The target is the bacterial nucleoid-associated protein IPV69_06990.

Target sequence: MPAMLAKARELQEKMKTMQEELVRRTVTAEAGGGMVEATCNGKMELVKLRIDKSKVDPNDTELIEDLTVAAVHAAQVKAANMAKAEMERIAGSLGLPPGVLPGM

Starting nanobody, numbered sequentially along the chain: QVQLVESGGGLVQPGRSLRLSCAASGYTFDYYEMAWYRQAPGKQRELVASIFSSGRIYYADSVKGRFTISRDNGKNTVYLQMNSLKPEDTAVYYCNVEYYAYWGQGTQVTVSS

In silico complex, binder last:
Amino acid sequence: MPAMLAKARELQEKMKTMQEELVRRTVTAEAGGGMVEATCNGKMELVKLRIDKSKVDPNDTELIEDLTVAAVHAAQVKAANMAKAEMERIAGSLGLPPGVLPGM
Amino acid sequence: QVQLVESGGGLVQPGRSLRLSCAASGYTFDYYEMAWYRQAPGKQRELVASIFSSGRIYYADSVKGRFTISRDNGKNTVYLQMNSLKPEDTAVYYCNVEYYAYWGQGTQVTVSS
Repeated sequence: MPAMLAKARELQEKMKTMQEELVRRTVTAEAGGGMVEATCNGKMELVKLRIDKSKVDPNDTELIEDLTVAAVHAAQVKAANMAKAEMERIAGSLGLPPGVLPGM
Repeated sequence: QVQLVESGGGLVQPGRSLRLSCAASGYTFDYYEMAWYRQAPGKQRELVASIFSSGRIYYADSVKGRFTISRDNGKNTVYLQMNSLKPEDTAVYYCNVEYYAYWGQGTQVTVSS
């Protein structure tokens, strides 16, 4: 009982620290072969957007809008995968099987 | 797991047509934009055509008026109709769902006398 309670507390502390650190990590994705680039943090929040005027007509706002949605979505998928990989690393460091972490 | 399989490539003479297909499985097709990219030897991969989630369609200037992208959601398939083919269209053509996660193996298109 005490050892299992200590293990659970350690898991909670590692998960809290991991989530606080994810805000500081970023991933980048692009759409249109580099016409639009989006950067998200590990909490899937958009933190930067870059539109390359040498590759896309700045007056074609409909294209820019569509490419932005695509780039942001791709960056969010990468961020979700990064967060999942960190959860699996924490589970492994505690000797837990994959997929047993709460909220996973 | 999403799998993308391109088909329909081949060797054709200039001025002829080809229709490429990209069959998708293992994912909900309607929620993602689909695109065709191409890569010629020694060149960087370039965007050829896209159907965006909004329904709007994009074509690179080099293919406007000659290529048509379309989608059949009931068959989970995206098509690229390529008319009036030129030697400059020679490349491996890839279909793509989302930039990093879902690419096919590619299908070779060669336009040559």

Every structure and outcome here comes from computer prediction, not from an experiment.

Problem: The binder's Phe52, in CDR2, rests against Leu63, Asp66 and Leu67 of a target helix, while its CDR3 Tyr100 meets target Val77. What does F52K+Y100Q do?

Solution: It is predicted to impair binding greatly, so the starting design remains the reference. No reliable pose emerges, perhaps because polar side chains replace rings beside greasy surfaces.

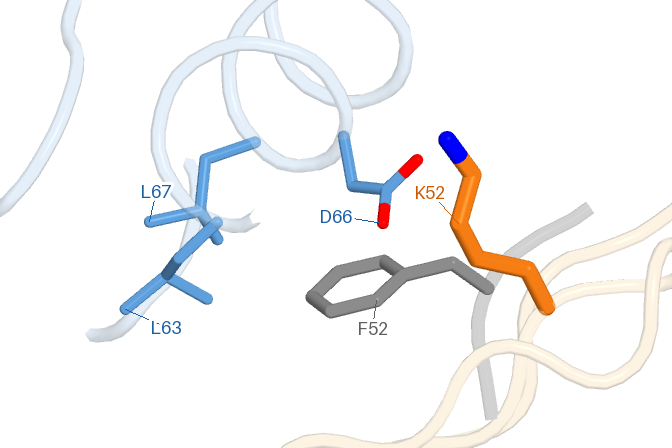
F52K overlaid on the reference pose near target Leu63, Asp66 and Leu67, with the old side chain gray, the new orange and target residues blue. Here and below, any dashes link polar atoms that lie close in one sampled model; only those that persist from model to model count as bonds in the text.

Problem: The binder's CDR1 Glu33 contacts target Ala70, and its CDR2 Tyr58 contacts target Leu63. How does E33R+Y58G fare?

Solution: Predicted binding is severely impaired, with no dependable pose. Either the charge reversal or the lost ring could be responsible.

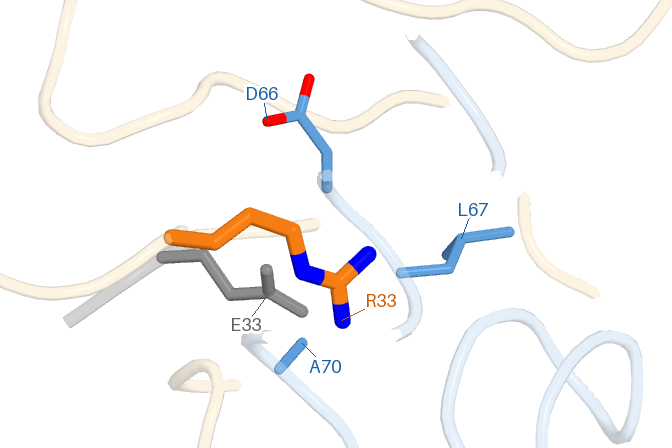
E33R overlaid near target Asp66, Leu67 and Ala70.

Problem: In CDR3, Tyr99 grazes target Ala74, and Ala101 has no stable partner. What about Y99D+A101D?

Solution: Predicted binding hardly changes, and the reference stays. The binder's Asp99 meets target Val77 and its Asp101 brushes target Lys78, apparently for little net gain.

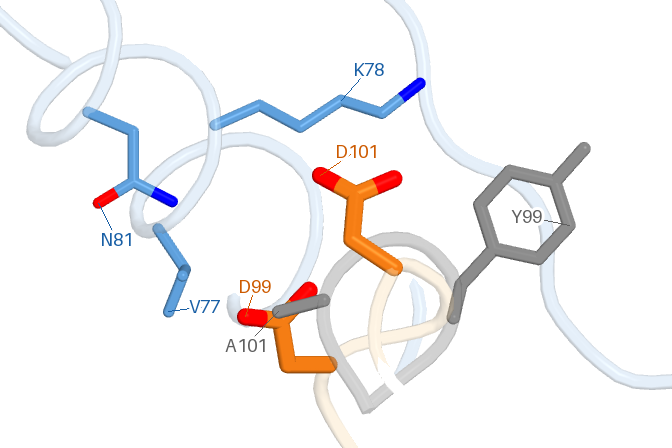
Y99D+A101D near target Val77, Lys78 and Asn81, with the old binder overlaid.

Problem: The binder's Tyr99 and Tyr100 lie by target Ala74 and Val77, respectively. What follows from Y99S+Y100D?

Solution: This design is predicted to improve binding and becomes the reference. Its Ser99 nestles against target Ala31 and Ala70. Its Asp100 lies along target Ala29 and Glu30, hydrogen-bonds to the Glu30 backbone despite their like charges, and forms a salt bridge with target Lys78. Smaller residues may let CDR3 approach the target's strand.

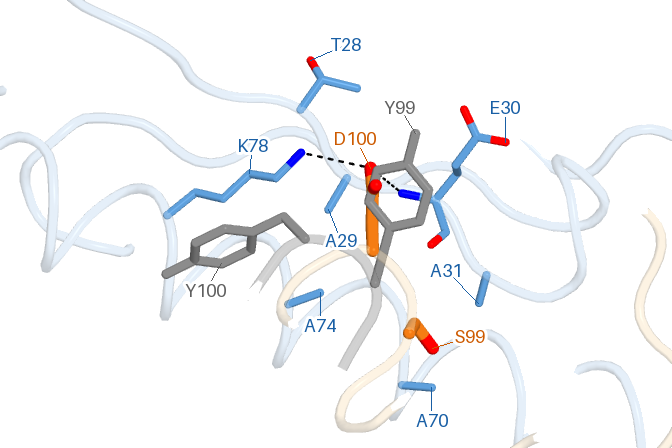
Y99S+Y100D beside target Ala29, Glu30, Ala31, Ala70 and Lys78.

Problem: The binder's Tyr58 leans on target Leu63. What is the effect of Y58L?

Solution: The mutation is predicted to impair binding and is dropped. Leu58 meets target Met35 instead, while the binder's framework Tyr37 loses target Gly32 and its Ser99 loses target Ala31. A branched side chain may seat the binder less well than a flat ring.

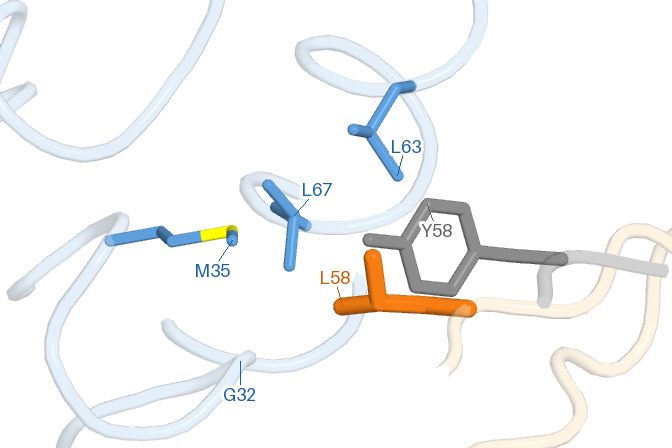
Y58L among target Gly32, Met35, Leu63 and Leu67.

Problem: The binder's Asp100 engages target Ala29, Glu30 and Lys78. What happens with D100S?

Solution: Predicted binding is essentially unchanged, and Asp100 stays. Ser100 makes no lasting contact, so the aspartate's bonds seem dispensable, perhaps offset by repulsion from target Glu30. The earlier gain may owe more to Ser99 or to shedding a tyrosine.

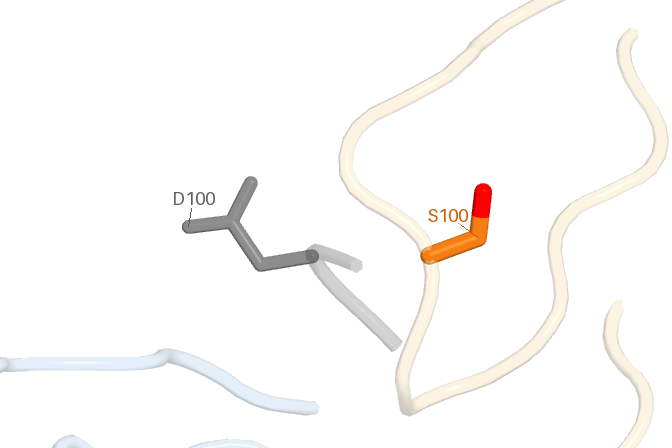
D100S with the old binder overlaid and no target residue close enough to draw.

Problem: In CDR2, Ser54 hydrogen-bonds to target Asp66, and Arg56 pairs with that acid and touches target Glu62. The binder's Ser99 adjoins target Ala31 and Ala70. What does S54K+R56N+S99R bring?

Solution: It is predicted to impair binding sharply and yields no trustworthy pose. Arginine may crowd position 99, or the CDR2 bonds may be missed.

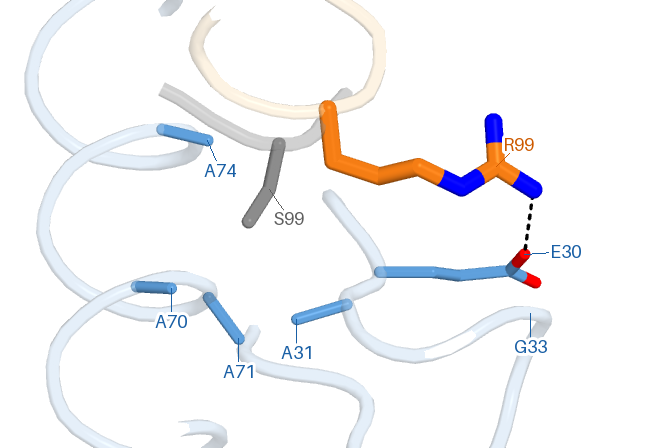
S99R near target Ala31, Ala70, Ala71 and Ala74.

Problem: Consider the binder's Tyr58 again, beside target Leu63. How does Y58F compare?

Solution: Predicted binding holds level, so tyrosine stays. Phe58 keeps the contact with target Leu63. Given the leucine result, the ring appears to matter more than its hydroxyl.

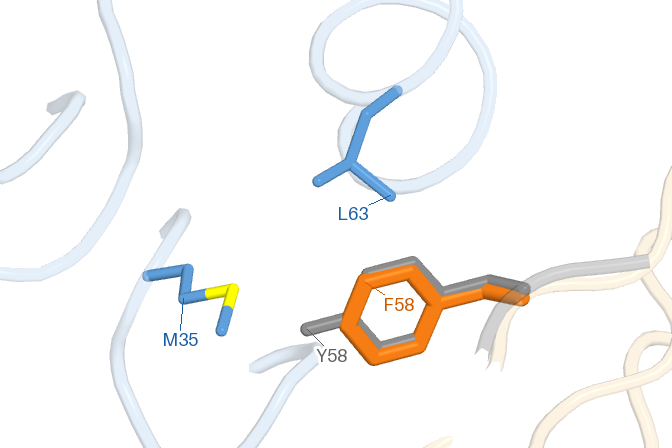
Y58F beside target Met35 and Leu63.

Problem: The binder's Ala101 now sits against target Ala74 and Val77. What comes of A101L?

Solution: A large improvement in binding is predicted, making this the reference. Leu101 keeps those partners and reaches target Lys78, probably covering more of the helix's nonpolar surface. Elsewhere, the binder's Tyr37 gains a hydrogen bond to the target's Gly33 backbone, and its Arg56 a salt bridge with target Glu62.

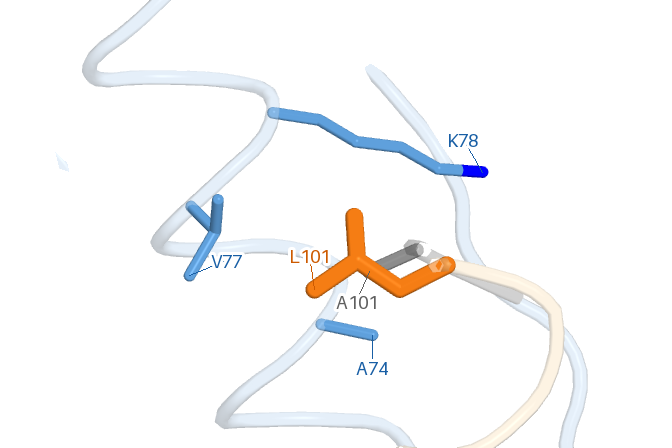
A101L against target Ala74, Val77 and Lys78.

Problem: The binder's Ser54 bonds to target Asp66, and its Asp100 to target Glu30 and Lys78. What would S54Y+D100R do?

Solution: This pair is predicted to impair binding heavily. The pose shifts, neither new residue finds a steady partner, and the binder's Glu33 and Glu98 leave target Ala70. Since serine was tolerated at position 100, added bulk or the lost Ser54 bond is likelier to blame than the missing aspartate.

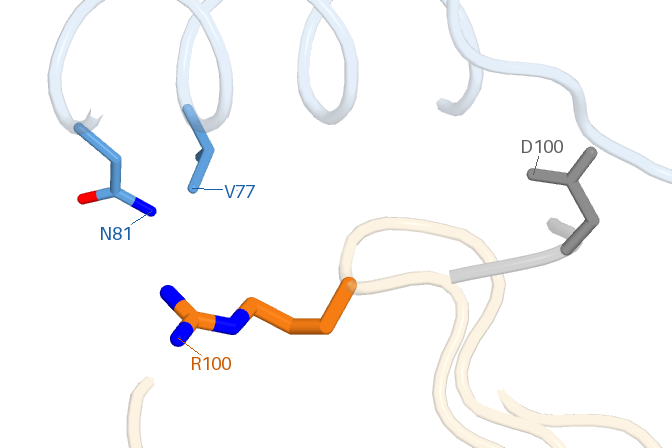
D100R near target Val77 and Asn81, with the old binder overlaid.

Problem: The binder's Phe52 still covers target Leu63, Asp66 and Leu67. What about F52N?

Solution: Predicted binding is greatly impaired. Asn52 only skims target Asp66, and the binder's Ser54 loses its bond to that acid. Asparagine seems to surrender the ring's packing without supplying a useful bond in return.

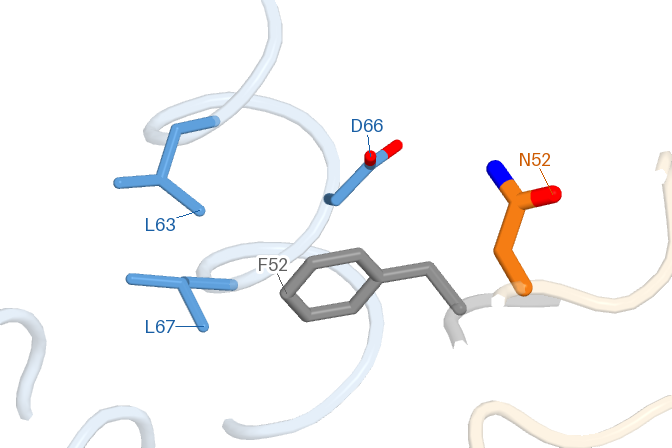
F52N by target Leu63, Asp66 and Leu67.

Problem: In CDR3, Glu98 hydrogen-bonds to target His73, Ser99 to the backbone of target Ala70 and Ala71, and Asp100 to that of target Glu30. How does E98N+S99D+D100G turn out?

Solution: The design is predicted to impair binding badly. Its Asp99 bonds to the backbone of target Ala31 and Gly32, but its Asn98 only brushes the helix and its Gly100 has no stable contact. A weakened hold on the helix is one plausible cause.

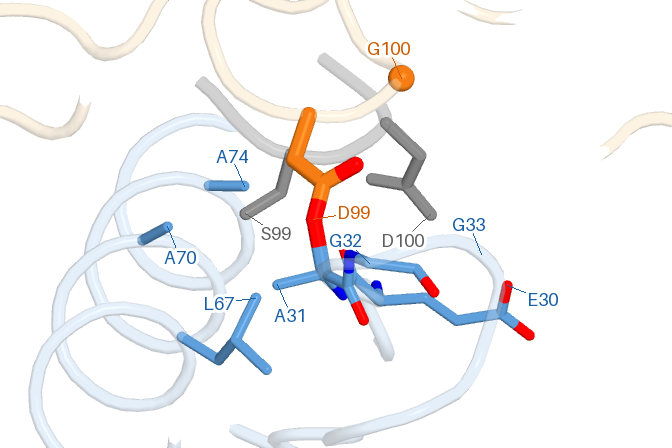
S99D+D100G near target Glu30, Ala31, Gly32 and Ala70.

Problem: The binder's CDR1 Tyr31 has no regular partner, its Phe52 covers target Leu63, Asp66 and Leu67, and its Ser53 grazes target Val69. What results from Y31F+F52T+S53L?

Solution: Binding is predicted to improve, and this design becomes the reference. Its Thr52 hydrogen-bonds to target Asp66, while its Phe31 and Leu53 make no steady contact. The binder's Tyr32 gains target Val69 and Ala70, though its Arg56 no longer pairs with target Asp66. Threonine may supply the bond asparagine lacked, but no design isolates its contribution.

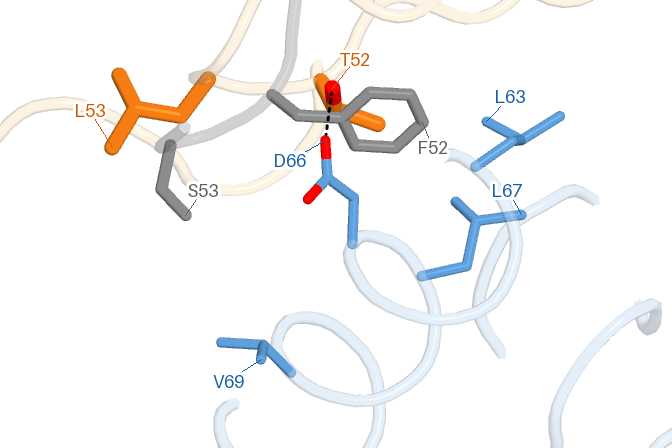
F52T+S53L near target Leu63, Asp66, Leu67 and Val69.

Problem: The binder's Ser54 bonds to target Asp66, while its Arg56 pairs with target Glu62 and touches target Leu63. What does S54L+R56L do?

Solution: Severely impaired binding is predicted, without a credible pose. Leucines offer neither hydrogen bonds nor charge, which probably suits this acidic patch poorly.

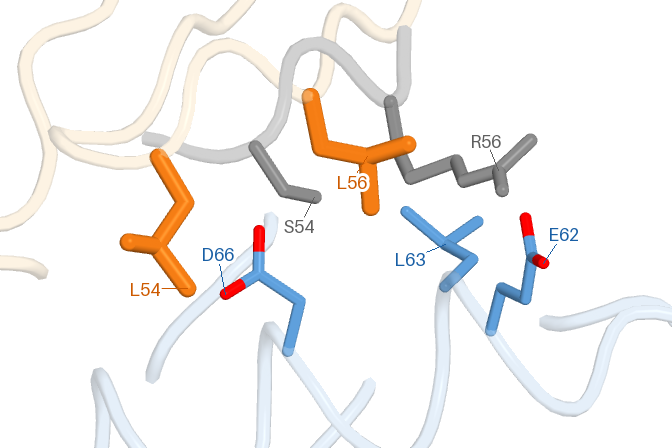
S54L+R56L near target Glu62, Leu63 and Asp66.

Problem: The binder's Thr52 bonds to target Asp66, and its Leu101 spans target Ala74, Val77 and Lys78. What follows from T52F+L101G?

Solution: It is predicted to impair binding greatly. Phe52 regains its former contacts, but Gly101 holds nothing steadily. Because earlier references worked with phenylalanine, losing the leucine is probably the larger cost.

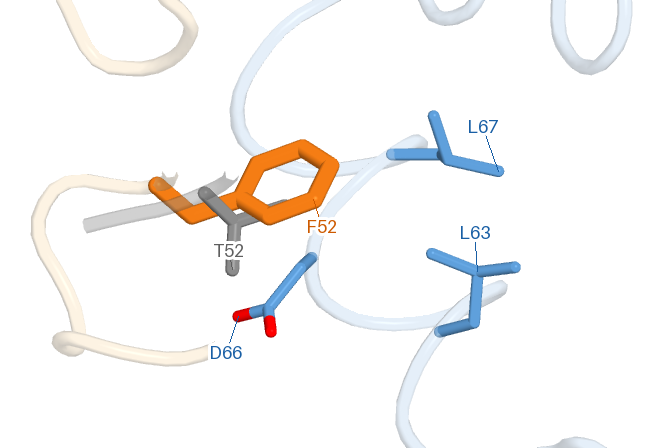
T52F against target Leu63, Asp66 and Leu67.

Problem: The binder's Glu33 touches target Ala31 and Leu67 and bonds to the target's Gly32 backbone. Its Arg56 pairs with target Glu62, and its CDR3 Tyr102 grazes target Val77. How does E33Q+R56H+Y102M fare?

Solution: Predicted binding is strongly impaired. The binder's Gln33 keeps the backbone bond but loses target Leu67, its His56 bonds to target Asp60, and its Met102 has no stable partner. The lost salt bridge may matter, as may Tyr37 leaving target Gly33.

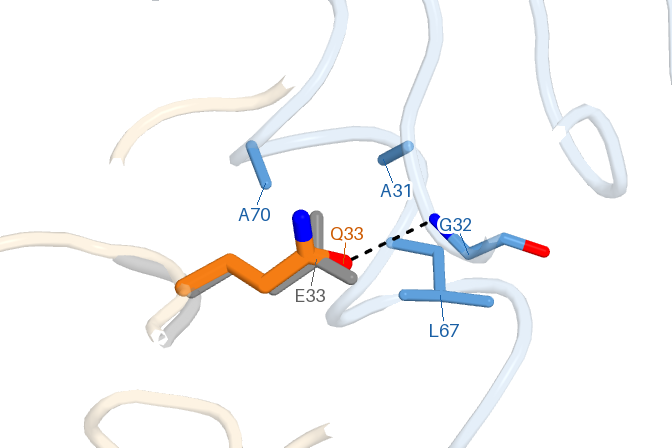
E33Q near target Ala31, Gly32, Leu67 and Ala70.

Problem: The binder's Tyr32 lies across target Val69, Ala70 and His73, and its Tyr58 now touches target Met35. What is the effect of Y32E+Y58E?

Solution: The pair is predicted to impair binding drastically, leaving no reliable pose. Glutamates probably cover these largely nonpolar spots poorly and may be repelled by nearby target acids.

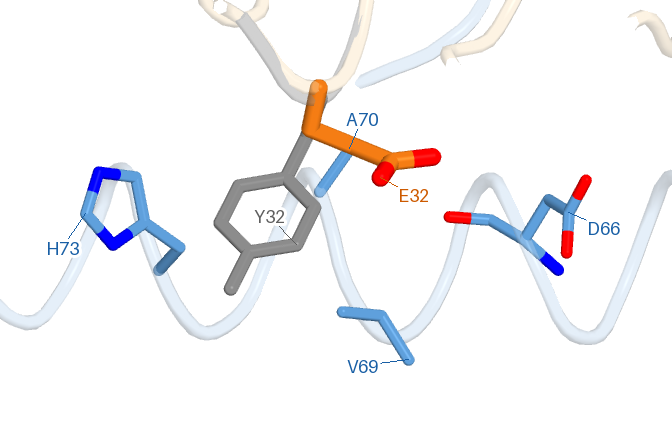
Y32E overlaid near target Asp66, Val69, Ala70 and His73.

The best design carries Y31F+F52T+S53L+Y99S+Y100D+A101L and is predicted to bind far better than the start, with a confidently modelled interface.

Final sequence: QVQLVESGGGLVQPGRSLRLSCAASGYTFDFYEMAWYRQAPGKQRELVASITLSGRIYYADSVKGRFTISRDNGKNTVYLQMNSLKPEDTAVYYCNVESDLYWGQGTQVTVSS

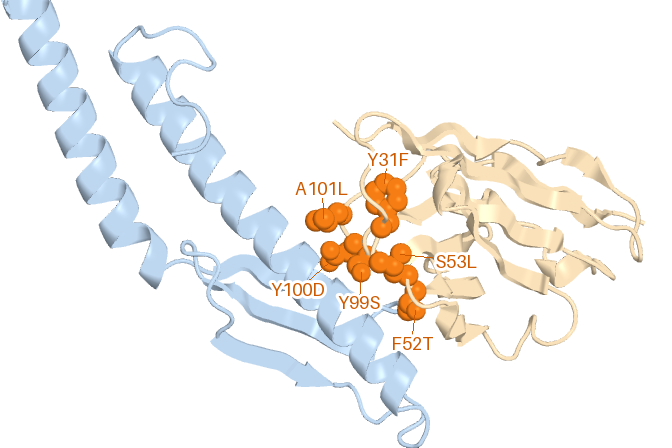
The final complex, with the target pale blue, the binder pale orange and side chains that differ from the start as orange spheres.

The predictions favor a binder that grips the target's helix from Glu62 to Lys78 along with the neighboring strand and loop. The clearest gain is leucine at binder position 101, against target Ala74, Val77 and Lys78. A small serine suits position 99, beside target Ala31, while position 100 accepts aspartate or serine.

At the helix's acidic end, the predictions favor hydroxyls at binder positions 52 and 54 for target Asp66, and arginine at 56 for target Glu62. Phenylalanine also serves at 52, but asparagine does not. Position 58 prefers an aromatic ring. The binder's Tyr32 and Glu98 meet the helix around His73, while its Glu33, Tyr37 and Leu47 hold the target's Gly32–Gly33 loop.

The predictions argue against large residues at binder positions 54, 99 and 100, acids in place of the rings at 32 and 58, and glycine at 101, although these warnings all come from combined mutations whose separate effects remain uncertain.